The target is a diguanylate cyclase, or possibly one domain of it.

Target sequence: MKQILINKIANMTEEDLVENMYRDPTTKVWNRRAFDQTPDSKFVALIDLDSLKWINDNHGHRAGDRMLYKLAQQLDSIFPDNVFRVSGDEFVVRSNDLRKLTALNANRRCFSFGIGQNLVDADARLRADKVRRENSGHRAPRGERAAYLKPENGLAAVESGYTTV

Starting minibinder sequence: MSEWERKMWKRVRNFKRNLMLAKEGAQAPPERRRQIIEHLKAAVEALENDEEGNNDYAIRMLRLMIRLLEEDD

Predicted complex (target, then binder):
Amino acid sequence: MKQILINKIANMTEEDLVENMYRDPTTKVWNRRAFDQTPDSKFVALIDLDSLKWINDNHGHRAGDRMLYKLAQQLDSIFPDNVFRVSGDEFVVRSNDLRKLTALNANRRCFSFGIGQNLVDADARLRADKVRRENSGHRAPRGERAAYLKPENGLAAVESGYTTV
Amino acid sequence: MSEWERKMWKRVRNFKRNLMLAKEGAQAPPERRRQIIEHLKAAVEALENDEEGNNDYAIRMLRLMIRLLEEDD
């Protein structure tokens, strides 16, 4: 027992150790701990995946995890090594390029976001964006609102929004 | 590679080295094992004093390895 556990721990590769210390296991982008340790950029975008609860409730948690993964990987392709999952449905992007961050607005169907020079300002703008998107029907209001998204269209709409980026 | 990434990889490599030392200690004669335990305890203390590192995982794992090495046979 003792020797088996020692060997299992010691045989982790350097990549395995990075994965355990700094990566989000679902999306493979950096985790909150890595975000807290990285230097500040000029700007941050705080990004919240719309309708994750609805996707999980109607298509299962594996479908929700796939949507988180797809969003995270699309963000990482645009902002390599600068994407961090900081909570269940929230990501932070660090960038010095404001135009690149504002370009996220062009095809966003499945997330709300706010840009700021710090997390406080980004969060305030994220909250305002959530309200605007709820009022325009792009985001379900707080609580159960399954009637806003049909089961078939919800997943397809999320996928379409991510694939057109 | 950013300076932060270089520091991260250096910390990860040092951590891996200490894990391999613990593995050696598990199969070593008692005197060598005691020397290894002493070294690992010093490594934990150094990690605790490294305020810039993300060291909580490394500290927990090395403390576990020390405990496993210290158990009576």

All structures and binding outcomes here are computed predictions, not measurements.

## Variant 1

Problem: What do Val12His and Leu19Phe, both in the binder's first helix, do to the starting design?

Solution: Predicted binding is far weaker, and no reliable bound arrangement emerges. Originally, Val12 nestles against target Glu14, Leu17 and Val18, and Leu19 against target Ile9, Ala10 and Leu17. Rings may not fit these snug sites, though either change could be responsible. The starting sequence remains the working design.

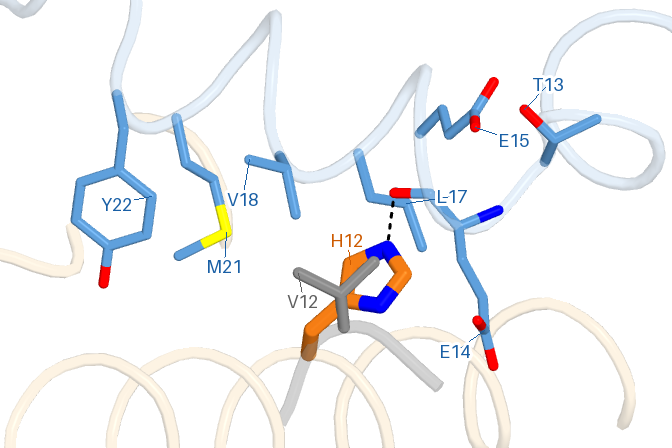
Val12His beside target Glu14, Leu17 and Val18, with the old side chain gray, the new one orange and target residues blue. Throughout, dashed lines are the polar contacts of just the one model drawn; the description keeps to bonds found in a majority of the models.

## Variant 2

Problem: How does the binder fare with Gln27Asn in helix 1 and Met65His in helix 3?

Solution: The modelled interface deteriorates. Asn27, like the glutamine, only grazes target Gln3. His65 keeps methionine's contacts with target Ile6 and Ile9, but a polar ring probably suits these greasy partners less well. Nearby, binder Leu68 loses target Leu5. Neither change is kept.

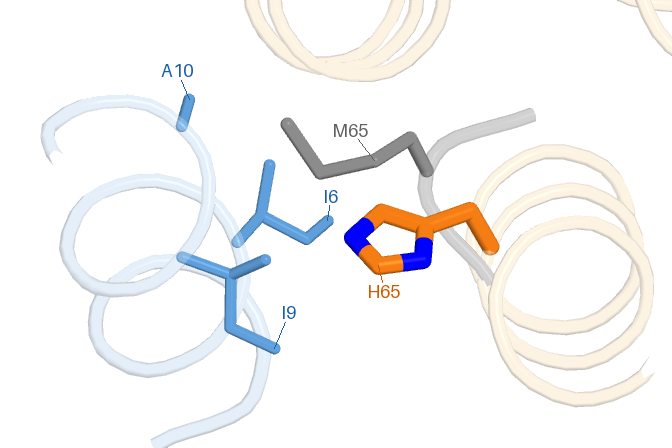
Met65His near target Ile6, Ile9 and Ala10.

## Variant 3

Problem: What follows from Ala26Gly in helix 1 and Glu71Met near the binder's C-terminus?

Solution: Predicted affinity increases. Gly26 only skims target Ile6, where alanine rested, but binder Met71 and Leu68 gain backbone hydrogen bonds with target Lys2. Binder Arg11 and Asn54 also gain hydrogen bonds to target Gln37. Removing a methyl group may let the binder settle differently, though the two effects cannot be separated. Both changes enter the working design.

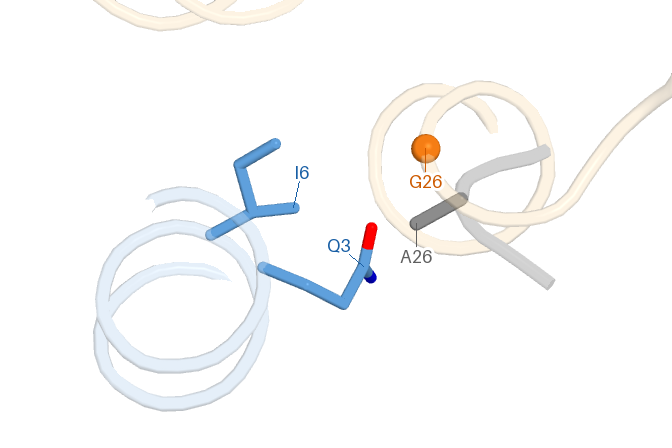
Ala26Gly near target Gln3 and Ile6.

## Variant 4

Problem: What happens when helix 3 takes Met61Leu and Met65Tyr?

Solution: Predicted affinity decreases sharply. Both new residues still touch target Ile9, and Tyr65 retains target Ile6. However, binder Leu64 and Leu68 lose target Ile9 and Leu5, respectively, and the Met71 hydrogen bond disappears. Stiffer side chains may seat this helix less well than flexible methionines. The pair is dropped.

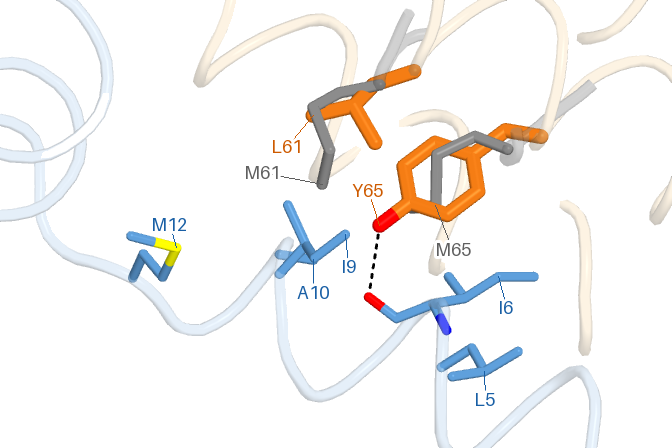
Met65Tyr and Met61Leu near target Leu5, Ile6 and Ile9.

## Variant 5

Problem: How does helix 1 respond to Val12Trp and Gly26Leu?

Solution: The modelled interface deteriorates severely, leaving no dependable binding geometry. Both changes add bulk, at binder position 12 against target Glu14, Leu17 and Val18, and at 26 beside target Gln3 and Ile6. Together with variant 1, this suggests little room at 12, although Leu26 could also obstruct binding. The working design stands.

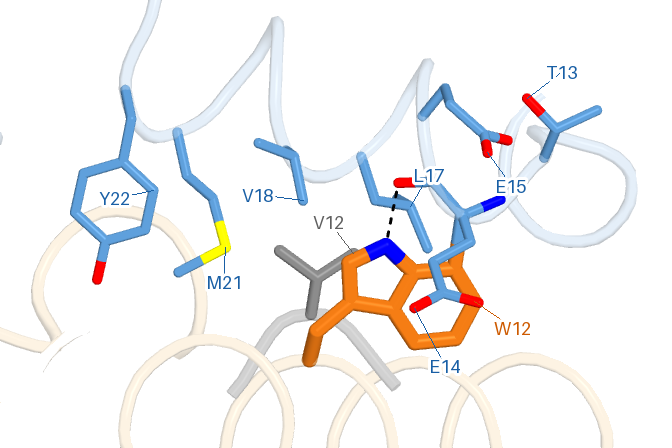
Val12Trp beside target Glu14, Leu17 and Val18.

## Variant 6

Problem: What is the effect of Phe15Tyr in helix 1 with Tyr57Asp in helix 3?

Solution: Predicted binding is much weaker. Tyr15 preserves phenylalanine's contacts with target Leu17 and Met21. Asp57 forms a salt bridge with target Arg33, but gives up tyrosine's hydrogen bond to target Asn20 and its packing against Asn20 and Met21. An exposed charge pair may be poor compensation, and Tyr15's added hydroxyl could also carry a cost. Both are discarded.

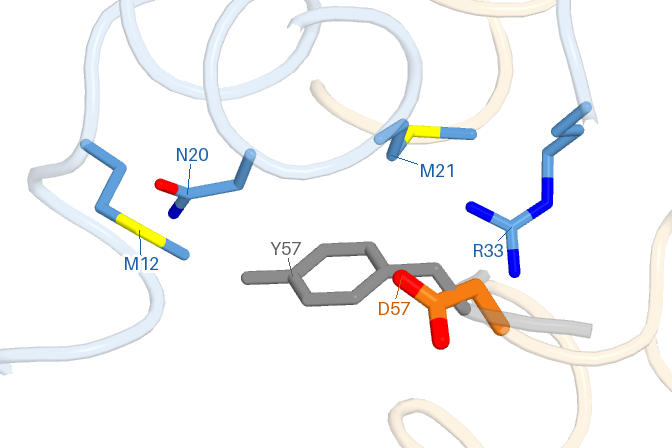
Tyr57Asp near target Asn20, Met21 and Arg33.

## Variant 7

Problem: Where do Asn54Gln, in a binder loop, and Met61Tyr, in helix 3, lead?

Solution: Predicted affinity is essentially unchanged. Gln54 keeps the hydrogen bond to target Asp36 but loses target Arg33 and Gln37, while binder Gly53 picks up a backbone hydrogen bond with Gln37. Tyr61 meets target Ile9 as methionine did. This tolerance of a ring at 61 hints that position 65 was the trouble in variant 4. Neither change is adopted.

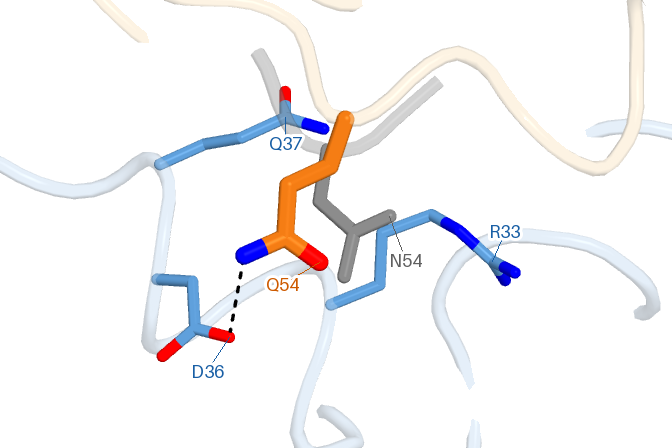
Asn54Gln near target Arg33, Asp36 and Gln37.

## Variant 8

Problem: What comes of Glu5Asp in helix 1 and Tyr57Leu in helix 3?

Solution: Predicted binding is weaker. The shorter Asp5 escapes glutamate's like-charge approach to target Asp81. Leu57 touches target Met21 and Arg33 but cannot hydrogen-bond to Asn20, and binder Met61 and Leu64 lose target Ile9. As in variant 6, tyrosine's combined ring and hydroxyl seem hard to replace. The working design stays.

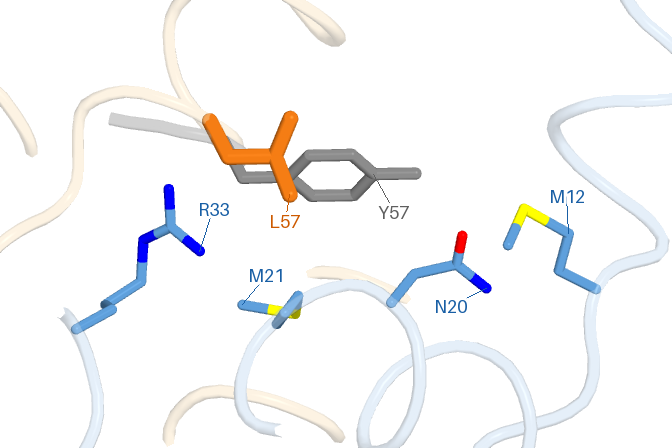
Tyr57Leu near target Asn20, Met21 and Arg33.

## Variant 9

Problem: What do Lys23Gln and Gln27Met do at the far end of helix 1?

Solution: The modelled interface holds about level. Gln23 retains lysine's contact with target Ala10 and hydrogen bond to Asn11, and adds one to Asn7. Met27 loosens the contact with target Gln3, and binder Met20 loses Ala10. Gains and losses may cancel, and the changes are left behind.

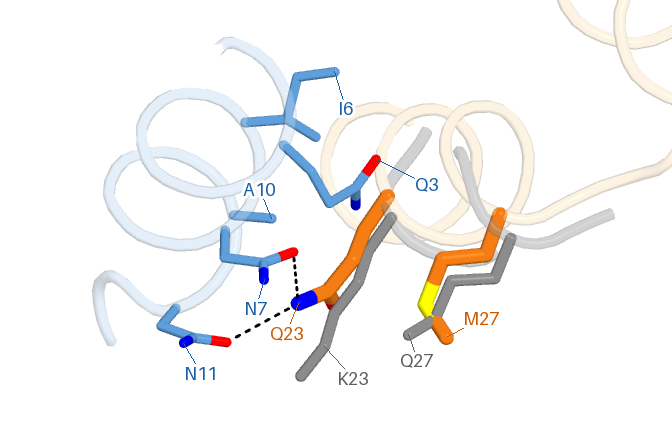
Lys23Gln and Gln27Met near target Gln3, Asn7, Ala10 and Asn11.

## Variant 10

Problem: How do Arg11Leu and Gly26Arg, both in helix 1, affect the design?

Solution: Predicted affinity decreases steeply. Leu11 trades the hydrogen bond to target Gln37 for contact with target Met21. Arg26 reaches target Ile6 but brings positive charge close to target Lys2, whose backbone hydrogen bond with binder Leu68 is lost. Repulsion, crowding and the lost polar bonds could all contribute. Neither is retained.

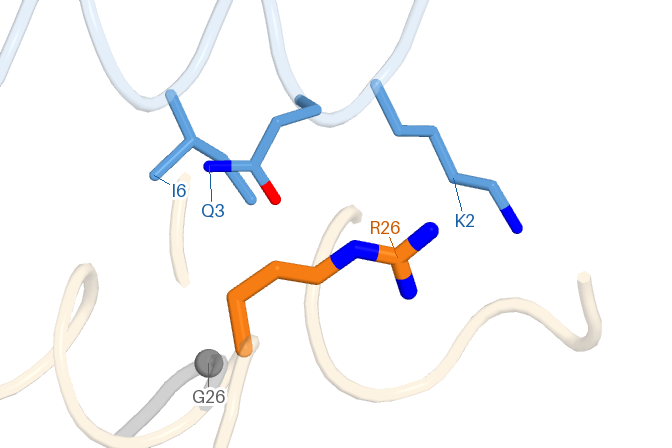
Gly26Arg near target Lys2, Gln3 and Ile6.

## Variant 11

Problem: What results from Arg11Glu in helix 1 and Leu69Tyr in helix 3?

Solution: The modelled interface deteriorates. Glu11 hydrogen-bonds to target Tyr22 instead of Gln37, and binder Asn54 also loses its bond with Gln37. Tyr69 makes fuller contact with target Ile6 than leucine did, but binder Met71 loses its bond with target Lys2. Both replacements of Arg11 abandon Gln37, suggesting that this link matters. The pair is set aside.

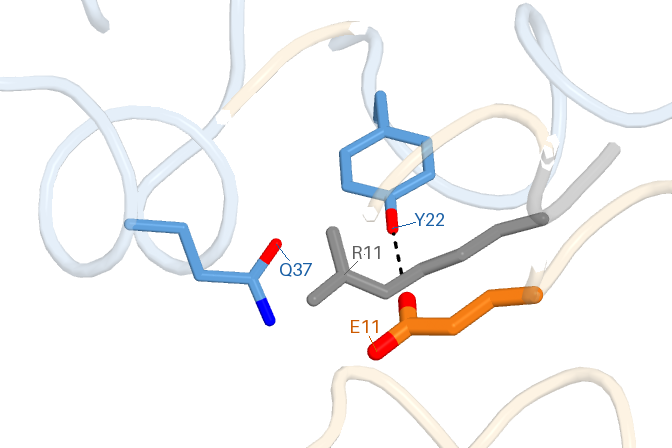
Arg11Glu near target Tyr22 and Gln37.

## Variant 12

Problem: What happens with Met8Phe and Ala22Val in helix 1?

Solution: Predicted binding is considerably weaker. Val22 gains closer contact with target Ile6. Phe8 keeps target Val18 and Tyr22 but misses Trp30, while binder Trp4 also loses Trp30 and binder Trp9 loses target Glu14. A rigid ring may fit this hydrophobic patch less well than methionine, or valine may shift the helix. The working design is unchanged.

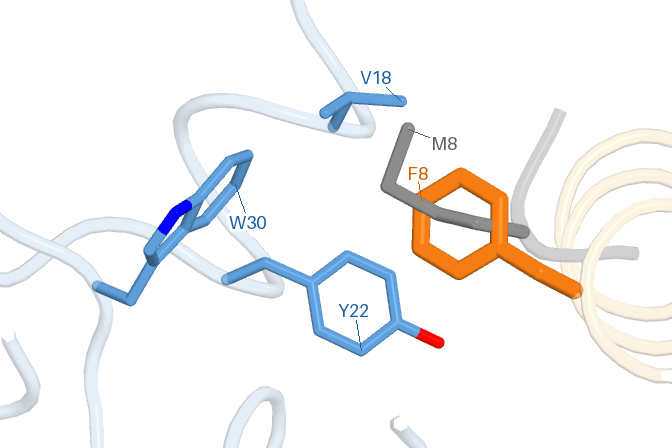
Met8Phe near target Val18, Tyr22 and Trp30.

## Variant 13

Problem: What is the outcome of Gln27His in helix 1 and Met71Gln in the binder's tail?

Solution: Predicted affinity scarcely moves. His27 adds a hydrogen bond to target Gln3, perhaps too exposed to water to count for much. Gln71 keeps the backbone hydrogen bond with target Lys2, which evidently does not require methionine. Neither goes forward.

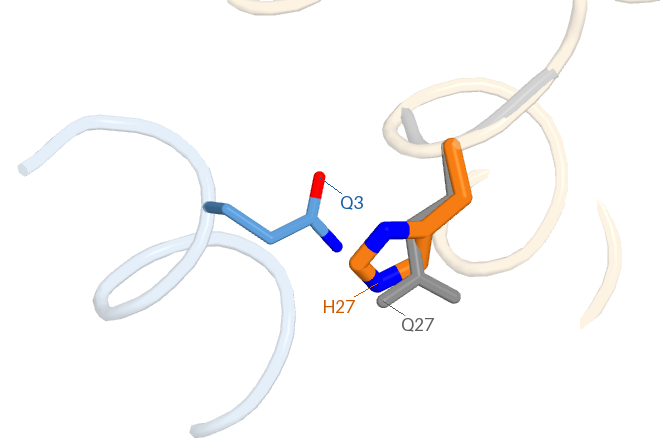
Gln27His beside target Gln3.

## Variant 14

Problem: How does the design fare with Arg13Lys in helix 1 and Leu68Ala in helix 3?

Solution: The modelled interface is about as good as before. Lys13 forms a salt bridge with target Glu14, which arginine only brushed. Ala68 keeps target Ile6 but loses Leu5 and the bond with Lys2. The effects may offset each other, or both may be small. The working design stays.

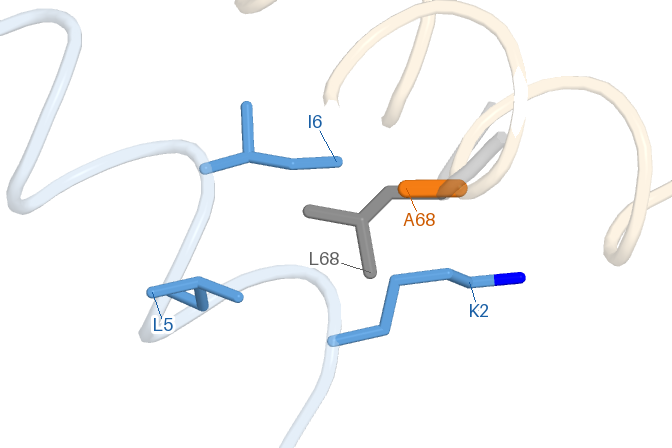
Leu68Ala near target Lys2, Leu5 and Ile6.

## Variant 15

Problem: What follows from Glu5Lys in helix 1 and Ala58Gln in helix 3?

Solution: The modelled interface improves. Lys5 turns the like-charge encounter with target Asp81 into a salt bridge, and Gln58 lies against target Met21, which alanine hardly reached. Binder Trp4 gains target Phe84, and binder Val12 gains Met21. Charge matching and fuller packing are both plausible causes. Both changes join the working design.

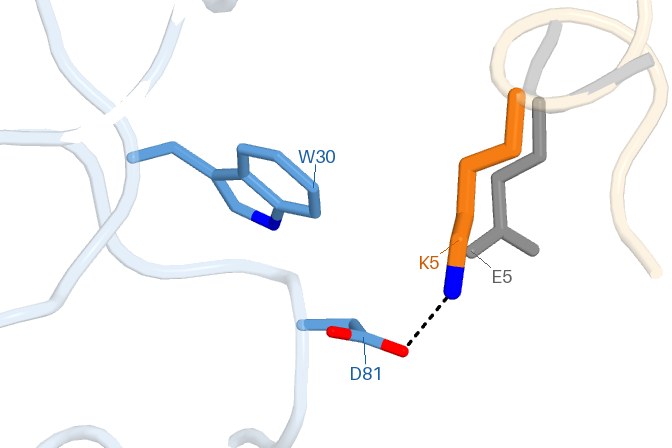
Glu5Lys near target Trp30 and Asp81.

## Variant 16

Problem: What do Gln27Asn in helix 1 and Leu68Met in helix 3 bring?

Solution: Predicted binding stays much the same. Asn27 draws back from target Gln3. Met68 retains target Leu5 and Ile6 and touches Lys2, though that lysine loses its bonds with binder residues 68, 71 and 73. The contacts do not explain why this costs so little. Tolerance of Asn27 here points toward Met65His as the problem in variant 2. Neither change is kept.

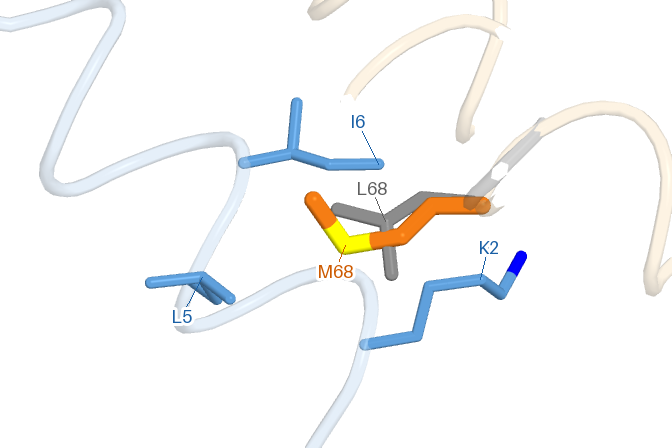
Leu68Met near target Lys2, Leu5 and Ile6.

## Variant 17

Problem: What is the effect of Met8Gly in helix 1 with Met65Phe in helix 3?

Solution: Predicted affinity decreases greatly. Gly8 loses target Val18 and Trp30 and only grazes Tyr22, probably leaving a cavity, and glycine can also destabilize a helix. Phe65 keeps target Ile6 and Ile9, so the visible damage centers on position 8, but every ring tried at 65 has accompanied a decline. Both are dropped.

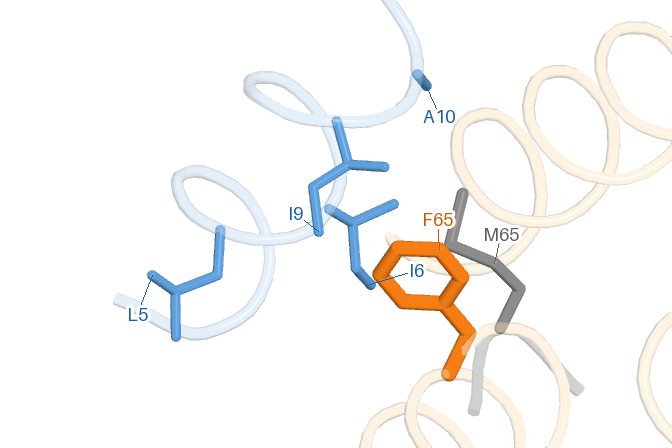
Met65Phe near target Leu5, Ile6 and Ile9.

## Variant 18

Problem: How does helix 1 respond to Lys16Arg and Leu19Ile?

Solution: Predicted binding is weaker. Lysine hydrogen-bonds to the backbone of target Ala10 and Met12, whereas Arg16 keeps only the Met12 bond. Ile19 retains target Ile9 and Ala10 but loses Leu17, and binder Lys23 loses its bond to target Asn11. Even similar side chains seem to disturb this close fit. Neither is adopted.

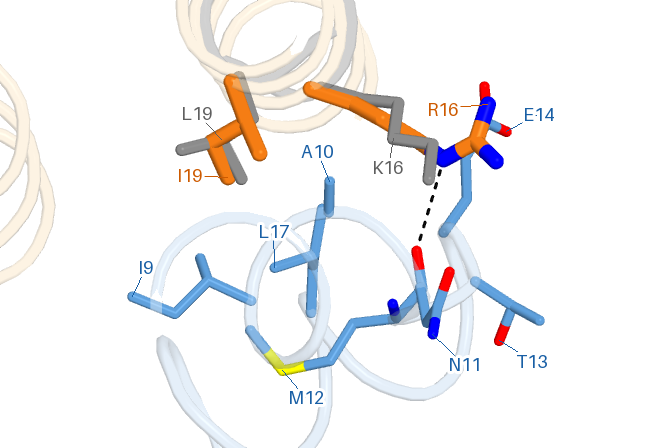
Lys16Arg and Leu19Ile near target Ile9, Ala10, Met12 and Leu17.

## The final design

The best design overall is variant 15, carrying Glu5Lys, Ala26Gly, Ala58Gln and Glu71Met. Its interface is confidently modelled, and its predicted binding is far stronger than the starting design's.

Final sequence: MSEWKRKMWKRVRNFKRNLMLAKEGGQAPPERRRQIIEHLKAAVEALENDEEGNNDYQIRMLRLMIRLLEMDD

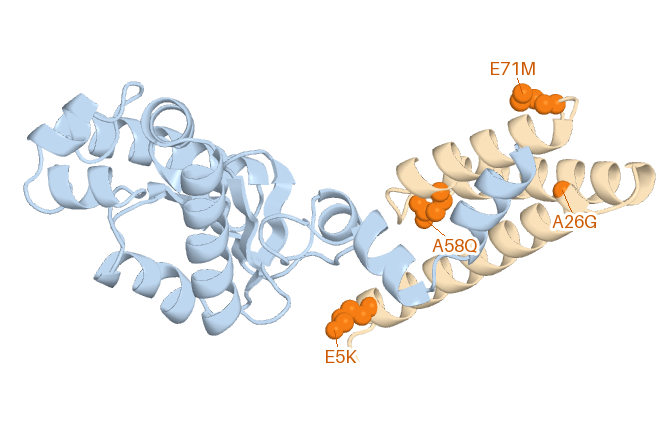
The whole final complex, with the target pale blue, the binder pale orange and side chains that differ from the start as orange spheres.

## What the target wants

Because changes came in pairs, preferences at single positions are inferences. The predictions favor a closely fitted hydrophobic face on binder helix 1: Trp4 and flexible Met8 at the patch around target Trp30, small Val12 against target Leu17 and Val18, and Phe15 and Leu19 along target Leu17. On helix 3, they favor Tyr57 against target Asn20 and Met21, and Met65 against target Ile6 and Ile9.

Around this core, the predictions favor binder Lys16 bonding to the target backbone, Arg11 reaching target Gln37, Lys5 opposite target Asp81, Gln58 against target Met21, and minimal bulk at 26. Binder positions 23, 27, 54, 61, 68 and 71 appear more forgiving.

The predictions argue against rings at binder positions 8, 12, 19 and 65, glycine at 8, replacing Tyr57, and bulk or positive charge at 26. A new salt bridge or hydrogen bond is not expected to make up for lost packing in the core.